Tuning a nanobody against MltG

A tyrosine on a loop of MltG, a bacterial endolytic transglycosylase, lay at the heart of the site we will look at. Around it were loop prolines, hydrophobic side chains on neighbouring helices and a scattering of acidic residues.

Here is the target sequence: MFSRSMGERKVIKFMADHFWRRITPEMEGQAKDLGFTLDEIVTLASIVEKEGGKKDEKPMVAAVFHNRLKRRMRLQSDPTVIYDIEDFDGNLKKRHLEEKTPYNTYQIRGLPPGPICNPGLDAIVAALYPAPVDYLYFVSKNNGTHHFSLNLKSHNKAVITYQIKRRK

And here is the starting binder, a nanobody: EVQLVESGGGQVETGGSLRLSCQASGSYSLIKQMAWFRQRPGKEREFVATISFFYGLTTYGSSVKGRFTISRDNAKSTVYLQMNSLKPEDTAVYYCYAETKNGDSWGQGTQVTVSS

In silico complex, binder last:
């Protein structure tokens, strides 16, 4: 299995370049207002895309990452760890989270050097216009939606509640 | 400067519906997104729903998802909140919010009361 092949990188770059042709003045202005370059917005949007959820969850997921960046918290996004693993077998292990690689947001602060996928328009819009909330944590409800939390205590309770289904 | 005026609040029975409106006036081009928040008795103000102004991307708070729908009519500079399947716990003052280039704007709020 290849999480990051030569051909995959060329395809991702080509698709990201294709989206640049559709960037509007409103998007450029909003990125500037947020204090981000367009490249940084596309990078953030790629993380939002891979963290997933339904279309209407993306602005909330983006809000969590924006809030973490403002607080200088690590993003701690599993897809960014997986992106740097050449022989990923589907099982994300503690050693993967601990390895200091350019994309591993458990180890670096801020955004990775570039996108981890070609984000869709909805992810780009969500990165530019995150929901106006203060959440710092989220966990999957295993139904295509997430629970969002303001603090770690509430988050840990949510993990217990929604992780039970995964033990059938 | 953007001013927000809510309307459509009132009293309704459990299971009923209401539609809130929020009309924006002033510097329309400054609005980036609009949202609804609510403050339930004895609680802090909480997020209900948001819509990006130019792109129409929506998201909802978990307690209202599937029951409430946010929408916009750019020709009228108006955002709506369609509230269906209302419950007593939806009783709150509902506030319109606009994220603008120059900062945030808030409406004065409209009361929604859901009786059992």
């Amino acid at each position: 299995m290849f999480s990051r092949s030569m051909g995959e990188r060329k395809v991702i770059k080509f698709m990201a370049d294709h989206f640049w042709r559709r960037i509007t003045p409103e998007m450029e202005g909003q990125a500037k207002d947020l204090g981000f370059t367009l490249d940084e917005i596309v990078t953030l949007a790629s993380i939002v895309e891979k963290e997933g959820g339904k279309k209407d969850e993306k602005p909330m997921v983006a809000a969590v990452f924006h809030n973490r960046l403002k607080r200088r918290m690590r993003l701690q996004s599993d897809p960014t760890v997986i992106y740097d693993i050449e022989d990923f077998d589907g099982n994300l292990k503690k050693r993967h989270l601990e390895e200091k690689t350019p994309y591993n947001t458990y180890q670096i602060r801020g955004l990775p050097p570039g996108p981890i996928c070609n984000p869709g328009l909805d992810a780009i819009v969500a990165a530019l216009y995150p929901a106006p909330v203060d959440y710092l944590y989220f966990v999957s409800k295993n139904n295509g939606t997430h629970h969002f939390s303001l603090n770690l205590k509430s988050h840990n309770k949510a993990v217990i509640t929604y992780q039970i289904k995964r033990r059938k | 400067e953007v001013q927000l005026v809510e309307s459509g609040g009132g009293q309704v029975e459990t299971g009923g519906s209401l539609r809130l409106s929020c009309q924006a006036s002033g510097s329309y081009s400054l609005i980036k997104q609009m949202a609804w928040f609510r403050q339930r008795p004895g609680k802090e103000r909480e997020f209900v729903a948001t819509i990006s102004f130019f792109y129409g991307l929506t998201t909802y708070g978990s307690s209202v998802k599937g029951r409430f729908t946010i929408s916009r009519d750019n020709a009228k500079s108006t955002v709506y909140l369609q509230m269906n399947s209302l419950k007593p716990e939806d009783t709150a003052v509902y506030y319109c919010y606009a994220e603008t280039k120059n900062g945030d704007s808030w409406g004065q709020g409209t009361q929604v009361t859901v009786s059992s």

Every structure and effect here came from computational prediction, and none was measured. Numbering runs sequentially along each chain, not by an antibody scheme, which makes that target tyrosine Tyr129. Each mutant was built on, and compared with, the current lead, the best binder design up to that point.

We begin with T59N+Y97G. The binder's Thr59, in CDR2, hydrogen-bonded to the backbone of target Asp56 and rested against Pro59 and Met60, while its Tyr97, in CDR3, lay on target Pro132. With these changes introduced, predicted affinity fell sharply. No reliable binding arrangement emerged, so neither change could be singled out.

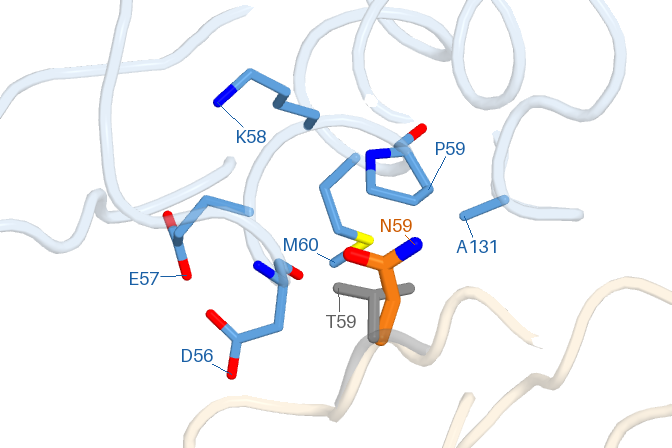
T59N laid onto the earlier pose near target Asp56, Pro59 and Met60, with the old side chain gray, the new one orange and target residues blue. Dashes in these pictures mark polar contacts in a single prediction; the text counts only contacts that most of the models share.

Next came A35L+Y55F. The binder's Ala35, in CDR1, grazed target Pro132, and its Tyr55, in CDR2, hydrogen-bonded to target Thr24 while nestling against Met27, Val125 and Tyr129. In terms of predicted binding, this was a large step backward. The complex could not be modelled with confidence. Crowding by leucine or loss of the tyrosine hydroxyl could each have been responsible.

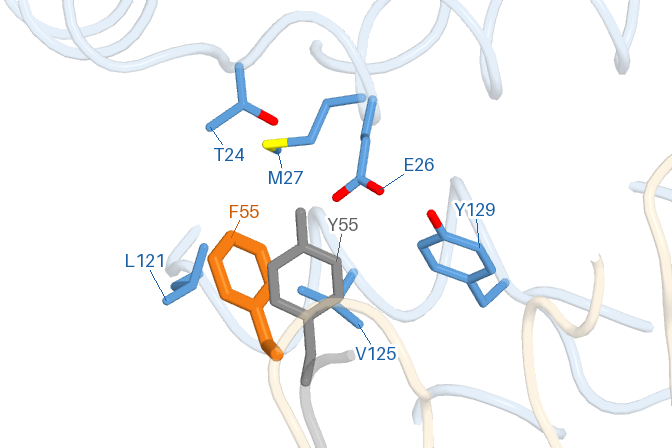
Y55F among target Thr24, Met27, Val125 and Tyr129.

S52A removed the hydroxyl from a CDR2 serine that touched target Tyr129. This change was predicted to leave binding about the same, and it was not kept. Alanine preserved the contact, but its neighbours shifted. Binder Phe54 gained target Met27 and Tyr129, while binder Tyr55 gave up both, along with its bond to Thr24, and met target Leu121. Those gains and losses may have cancelled.

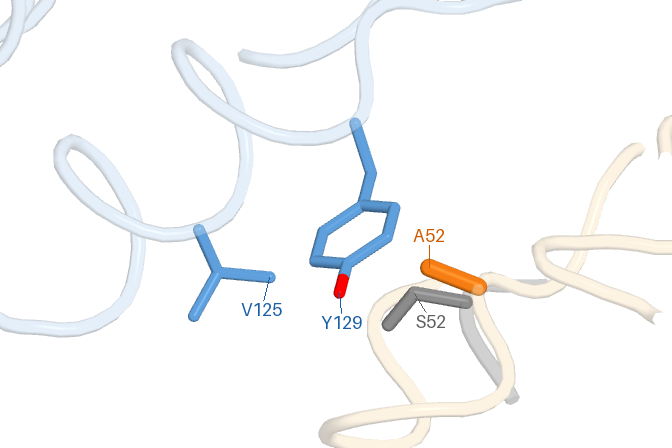
S52A beside target Val125 and Tyr129.

K32R+Q33V altered CDR1. The binder's Lys32 hydrogen-bonded to target Gln30, formed a salt bridge with Asp33 and leaned on Tyr129, while its Gln33 hydrogen-bonded to the backbone of target Pro130. Engineered into the current lead, the pair loosened modelled binding. Arginine retained Asp33 and Tyr129 but lost Gln30. Valine traded the backbone bond for contact with target Tyr129 and Pro132, and binder Phe47 came away from Pro132. The missing hydrogen bonds may have mattered, though the two changes were not separated.

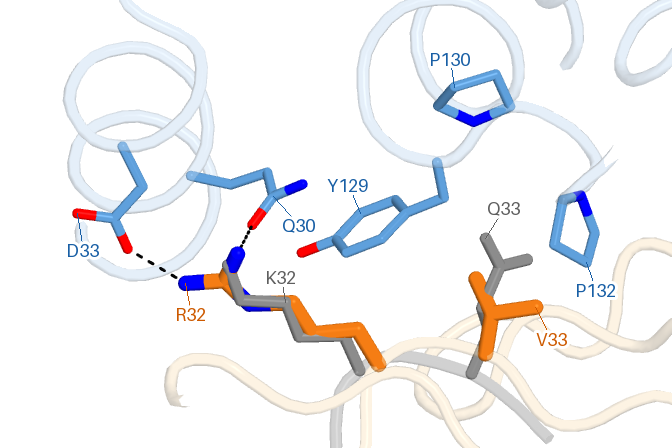
K32R+Q33V with target Gln30, Asp33, Tyr129 and Pro130.

Y55L+Y97W replaced the binder tyrosine bonded to target Thr24 and the one lying on target Pro132. With both changes in place, computed affinity fell. Tryptophan still covered Pro132, but leucine reached only target Leu121 and Val125, and binder Phe54 moved onto Met27, Val125 and Tyr129. A plausible reading is that leucine could not supply both a broad ring and a polar tip, although tryptophan may also have contributed.

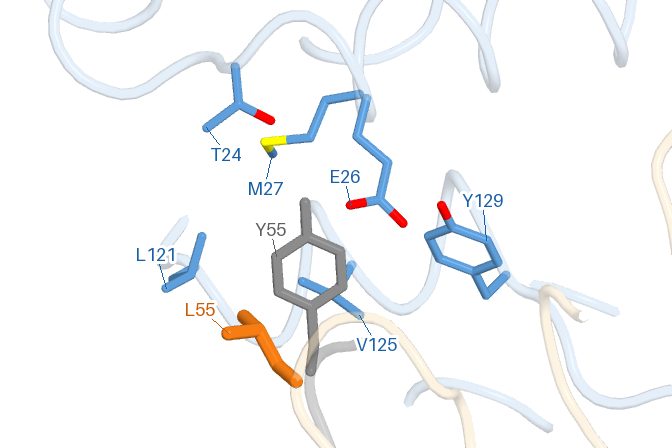
Y55L near target Thr24, Leu121, Val125 and Tyr129.

In F53R+E99K, the binder's Phe53, in CDR2, had no consistent partner on the target, and its Glu99, in CDR3, only brushed target Gln30. For predicted binding, this was an improvement, and the mutant became the current lead. Neither new side chain made a lasting contact. Elsewhere, binder Gln33 gained a hydrogen bond to the backbone of target Tyr129, and binder Leu57 lost touch with target Asp122. Added positive charge may have suited this acidic site, but the contacts did not settle the reason.

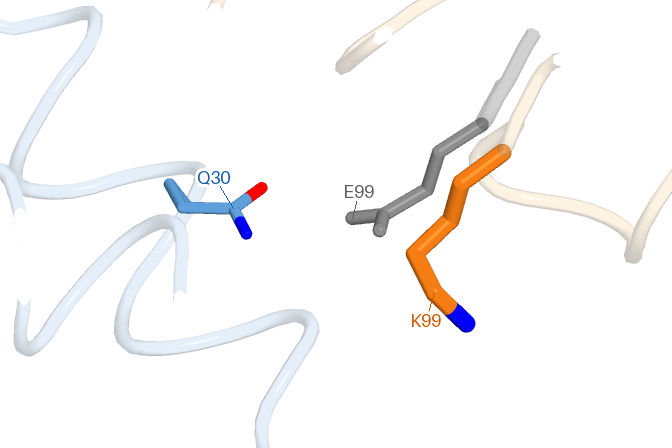
E99K beside target Gln30.

A35L+F54N changed the binder alanine at the edge of target Pro132 and the CDR2 phenylalanine resting on target Glu26. The pair was predicted to weaken binding greatly, and it yielded no trustworthy structure of the complex. Both mutants containing Leu35 had behaved this way, which suggested little room at that binder position, though A35L was never tested alone.

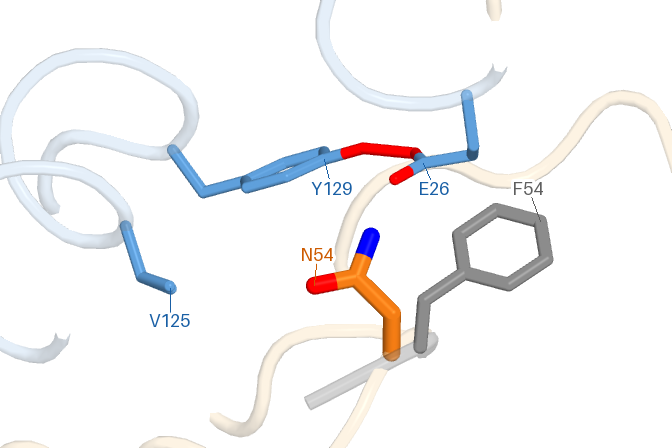
F54N laid onto the earlier pose near target Glu26, Val125 and Tyr129.

S52A then returned, again trimming the binder serine against target Tyr129, now alongside F53R+E99K. Built into this lead, the change tightened predicted binding and was carried forward. Alanine kept the Tyr129 contact, and this time binder Tyr55 held on to its partners. A small nonpolar group probably suited the target ring, provided the surrounding loop stayed in place. The same change could evidently fare differently in different backgrounds.

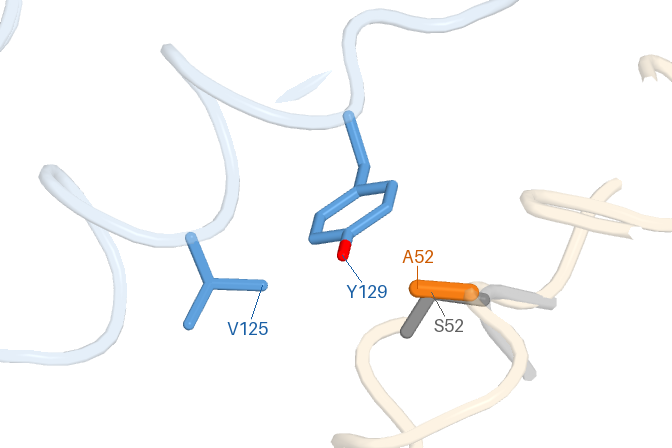
S52A with target Val125 and Tyr129.

T50V+Y55L altered two CDR2 residues, Thr50, which sat against target Ala131 and Pro132, and Tyr55, which spanned target Thr24, Met27, Val125 and Tyr129. With these introduced, predicted affinity dropped steeply. Valine kept only Pro132, and leucine touched only target Leu121, while binder Phe54 again moved into the vacated patch. The resemblance to the earlier Y55L mutant pointed toward loss of the tyrosine, without clearing the valine.

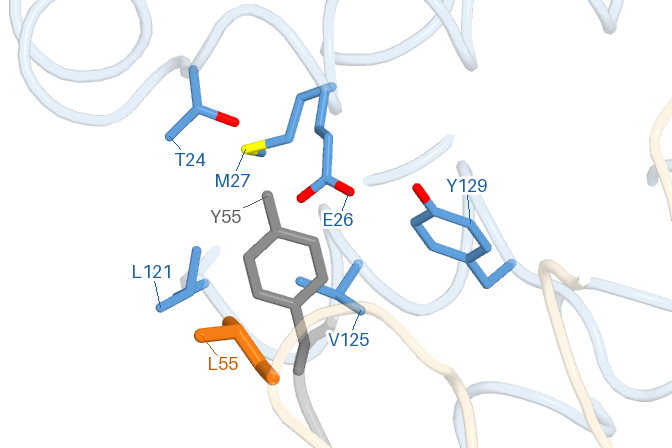
Y55L among target Thr24, Met27, Leu121 and Tyr129.

T59Y+Y97V revisited the binder threonine bonded to the backbone of target Asp56 and the binder ring on target Pro132. In terms of modelled binding, it was a major setback from the current lead. There was no dependable arrangement to inspect. Tyrosine may have been too bulky at binder position 59, or valine too short at 97.

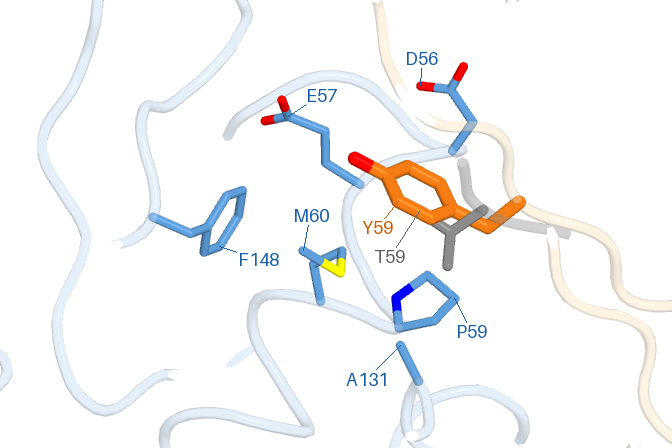
T59Y near target Asp56, Pro59 and Met60.

K101H exchanged a CDR3 lysine that lay against target Asp33. This single change was predicted to weaken binding severely. Histidine formed a hydrogen bond to Asp33, binder Lys32 gained contact with that same aspartate, and binder Gln33 lost its packing against target Tyr129. Such modest shifts hardly explained so large a loss. Histidine is mostly uncharged at neutral pH, so removing a positive charge beside an acid was one possible cause.

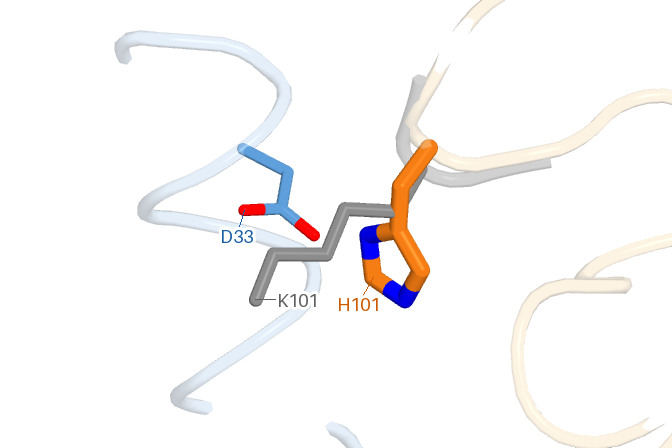
K101H beside target Asp33.

Then came Q33V+F54L. In the current lead, binder Gln33 touched target Tyr129 and hydrogen-bonded to the backbones of Tyr129 and Pro130, while binder Phe54 rested on target Glu26. Engineered into that design, the pair tightened computed binding, and this mutant took over as the lead. Valine stayed against Tyr129 without the hydrogen bonds, and leucine stayed against Glu26. Compact nonpolar side chains may have fitted better, but neither change could claim the credit alone. Since Q33V had also appeared in the unfavourable K32R+Q33V, that earlier loss may have reflected the arginine or the different background more than the missing backbone bond.

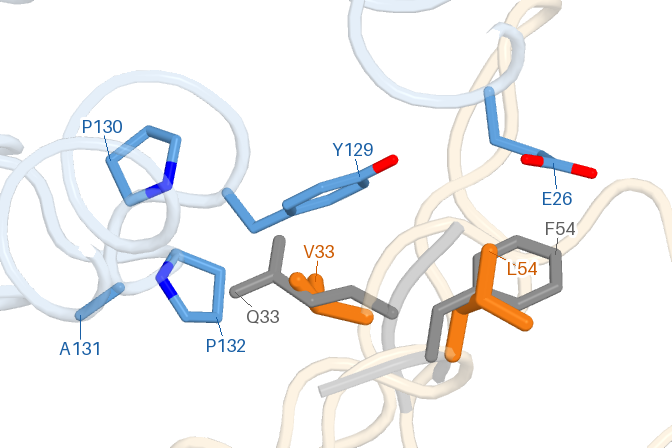
Q33V+F54L with target Glu26, Tyr129 and Pro130.

T50G+K101R removed the binder side chain lying on target Ala131 and Pro132 and replaced the lysine that by now formed a salt bridge with target Asp33. With both introduced, predicted affinity held roughly steady, and the lead stayed as it was. Glycine made no persistent contact, and arginine touched Asp33 without the salt bridge. Unless the changes offset each other, the threonine contacts seemed dispensable, and a positive charge at binder position 101 seemed to matter more than a particular pairing geometry.

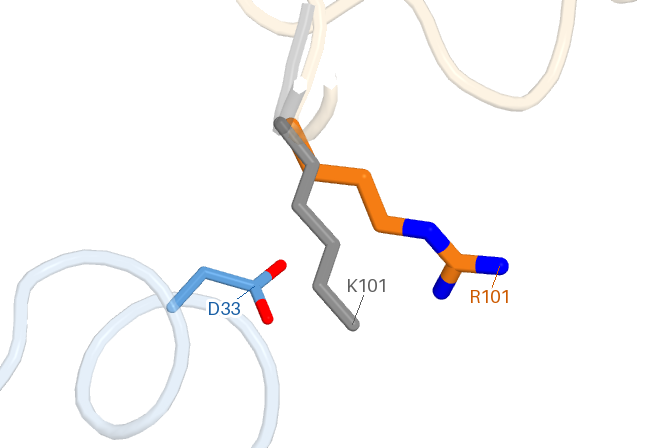
K101R beside target Asp33.

L57T+T59V changed CDR2 again. Binder Leu57 reached across target Pro59, Asp122, Val125 and Ala126, and binder Thr59 touched target Pro59 and bonded to the Asp56 backbone. For expected binding, this was a step backward. The new threonine only skimmed Pro59 and Val125, the valine met Pro59 and Met60 with no hydrogen bond, and binder Ala52 lost target Tyr129. Shorter hydrophobic reach, the missing hydroxyl or both probably accounted for the loss.

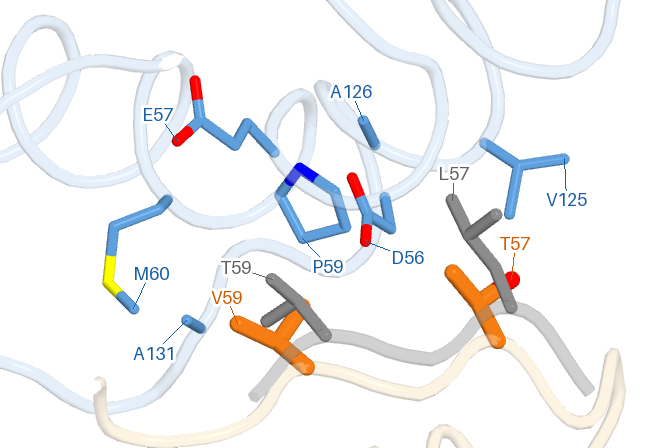
L57T+T59V with target Asp56, Pro59, Met60, Val125 and Ala126.

Y97F took the hydroxyl off the CDR3 tyrosine covering target Pro132. The change was predicted to leave binding essentially unchanged, and it was not adopted. Phenylalanine lay on the same proline, suggesting that the ring supplied the useful contact, as aromatic faces often do against proline.

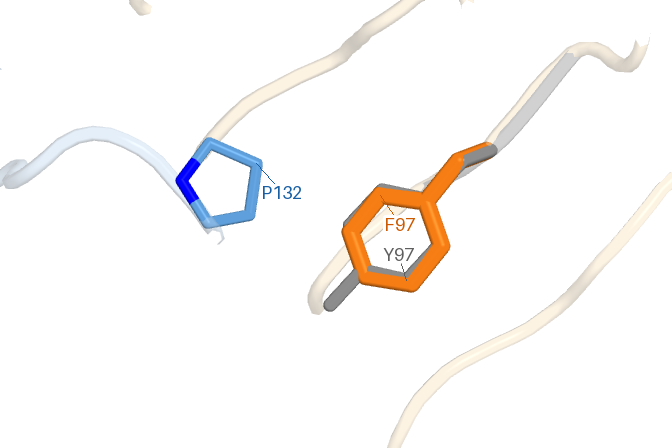
Y97F beside target Pro132.

Y55R put arginine in place of the binder tyrosine that bonded to target Thr24 and lay among Met27, Val125 and Tyr129. Placed in the current lead, it loosened predicted binding dramatically. Arginine touched only target Leu121, and binder Leu54 lost target Glu26. A flexible, charged side chain was probably a poor match for this largely hydrophobic patch, whatever positive charge offered elsewhere.

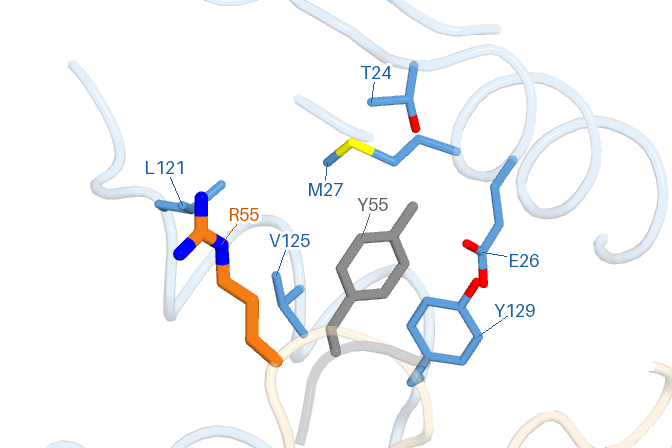
Y55R among target Thr24, Glu26, Met27, Leu121 and Tyr129.

The best design overall therefore carried Q33V+S52A+F53R+F54L+E99K. It was predicted to bind far better than the starting nanobody, with a confidently modelled interface.

Here is its sequence: EVQLVESGGGQVETGGSLRLSCQASGSYSLIKVMAWFRQRPGKEREFVATIARLYGLTTYGSSVKGRFTISRDNAKSTVYLQMNSLKPEDTAVYYCYAKTKNGDSWGQGTQVTVSS

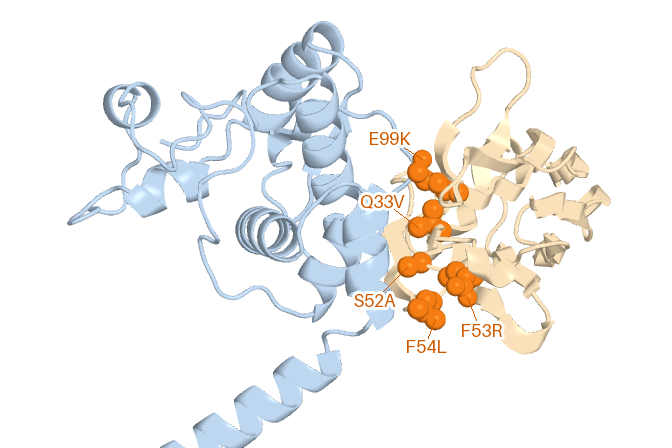
The final complex, with the target pale blue, the binder pale orange and the side chains that differ from the start as orange spheres.

So what did this target want from a binder? The predictions favoured compact nonpolar residues, Val33 and Ala52, against target Tyr129, with binder Leu54 on target Glu26, although the alanine's benefit depended on background and the other two were gained together. They favoured keeping binder Tyr55, with its ring on the hydrophobic patch and its hydrogen bond to target Thor24, along with the reach of binder Leu57 and the bond from binder Thr59 to the target backbone. Target Pro132 was covered by binder Phe37 and an aromatic ring at 97, where tyrosine or phenylalanine served. Positive charge was favoured too, with binder Lys32 and a lysine or possibly arginine at 101 facing target Asp33, and the binder pair Arg53 and Lys99 outside steady contact.

The predictions argued most directly against arginine at binder position 55 and histidine at 101. Every mutant that replaced binder Tyr55 or Thr59, shortened Leu57 or enlarged Ala35 also fared worse, so those changes looked best avoided, with the caution that most of that evidence came from pairs.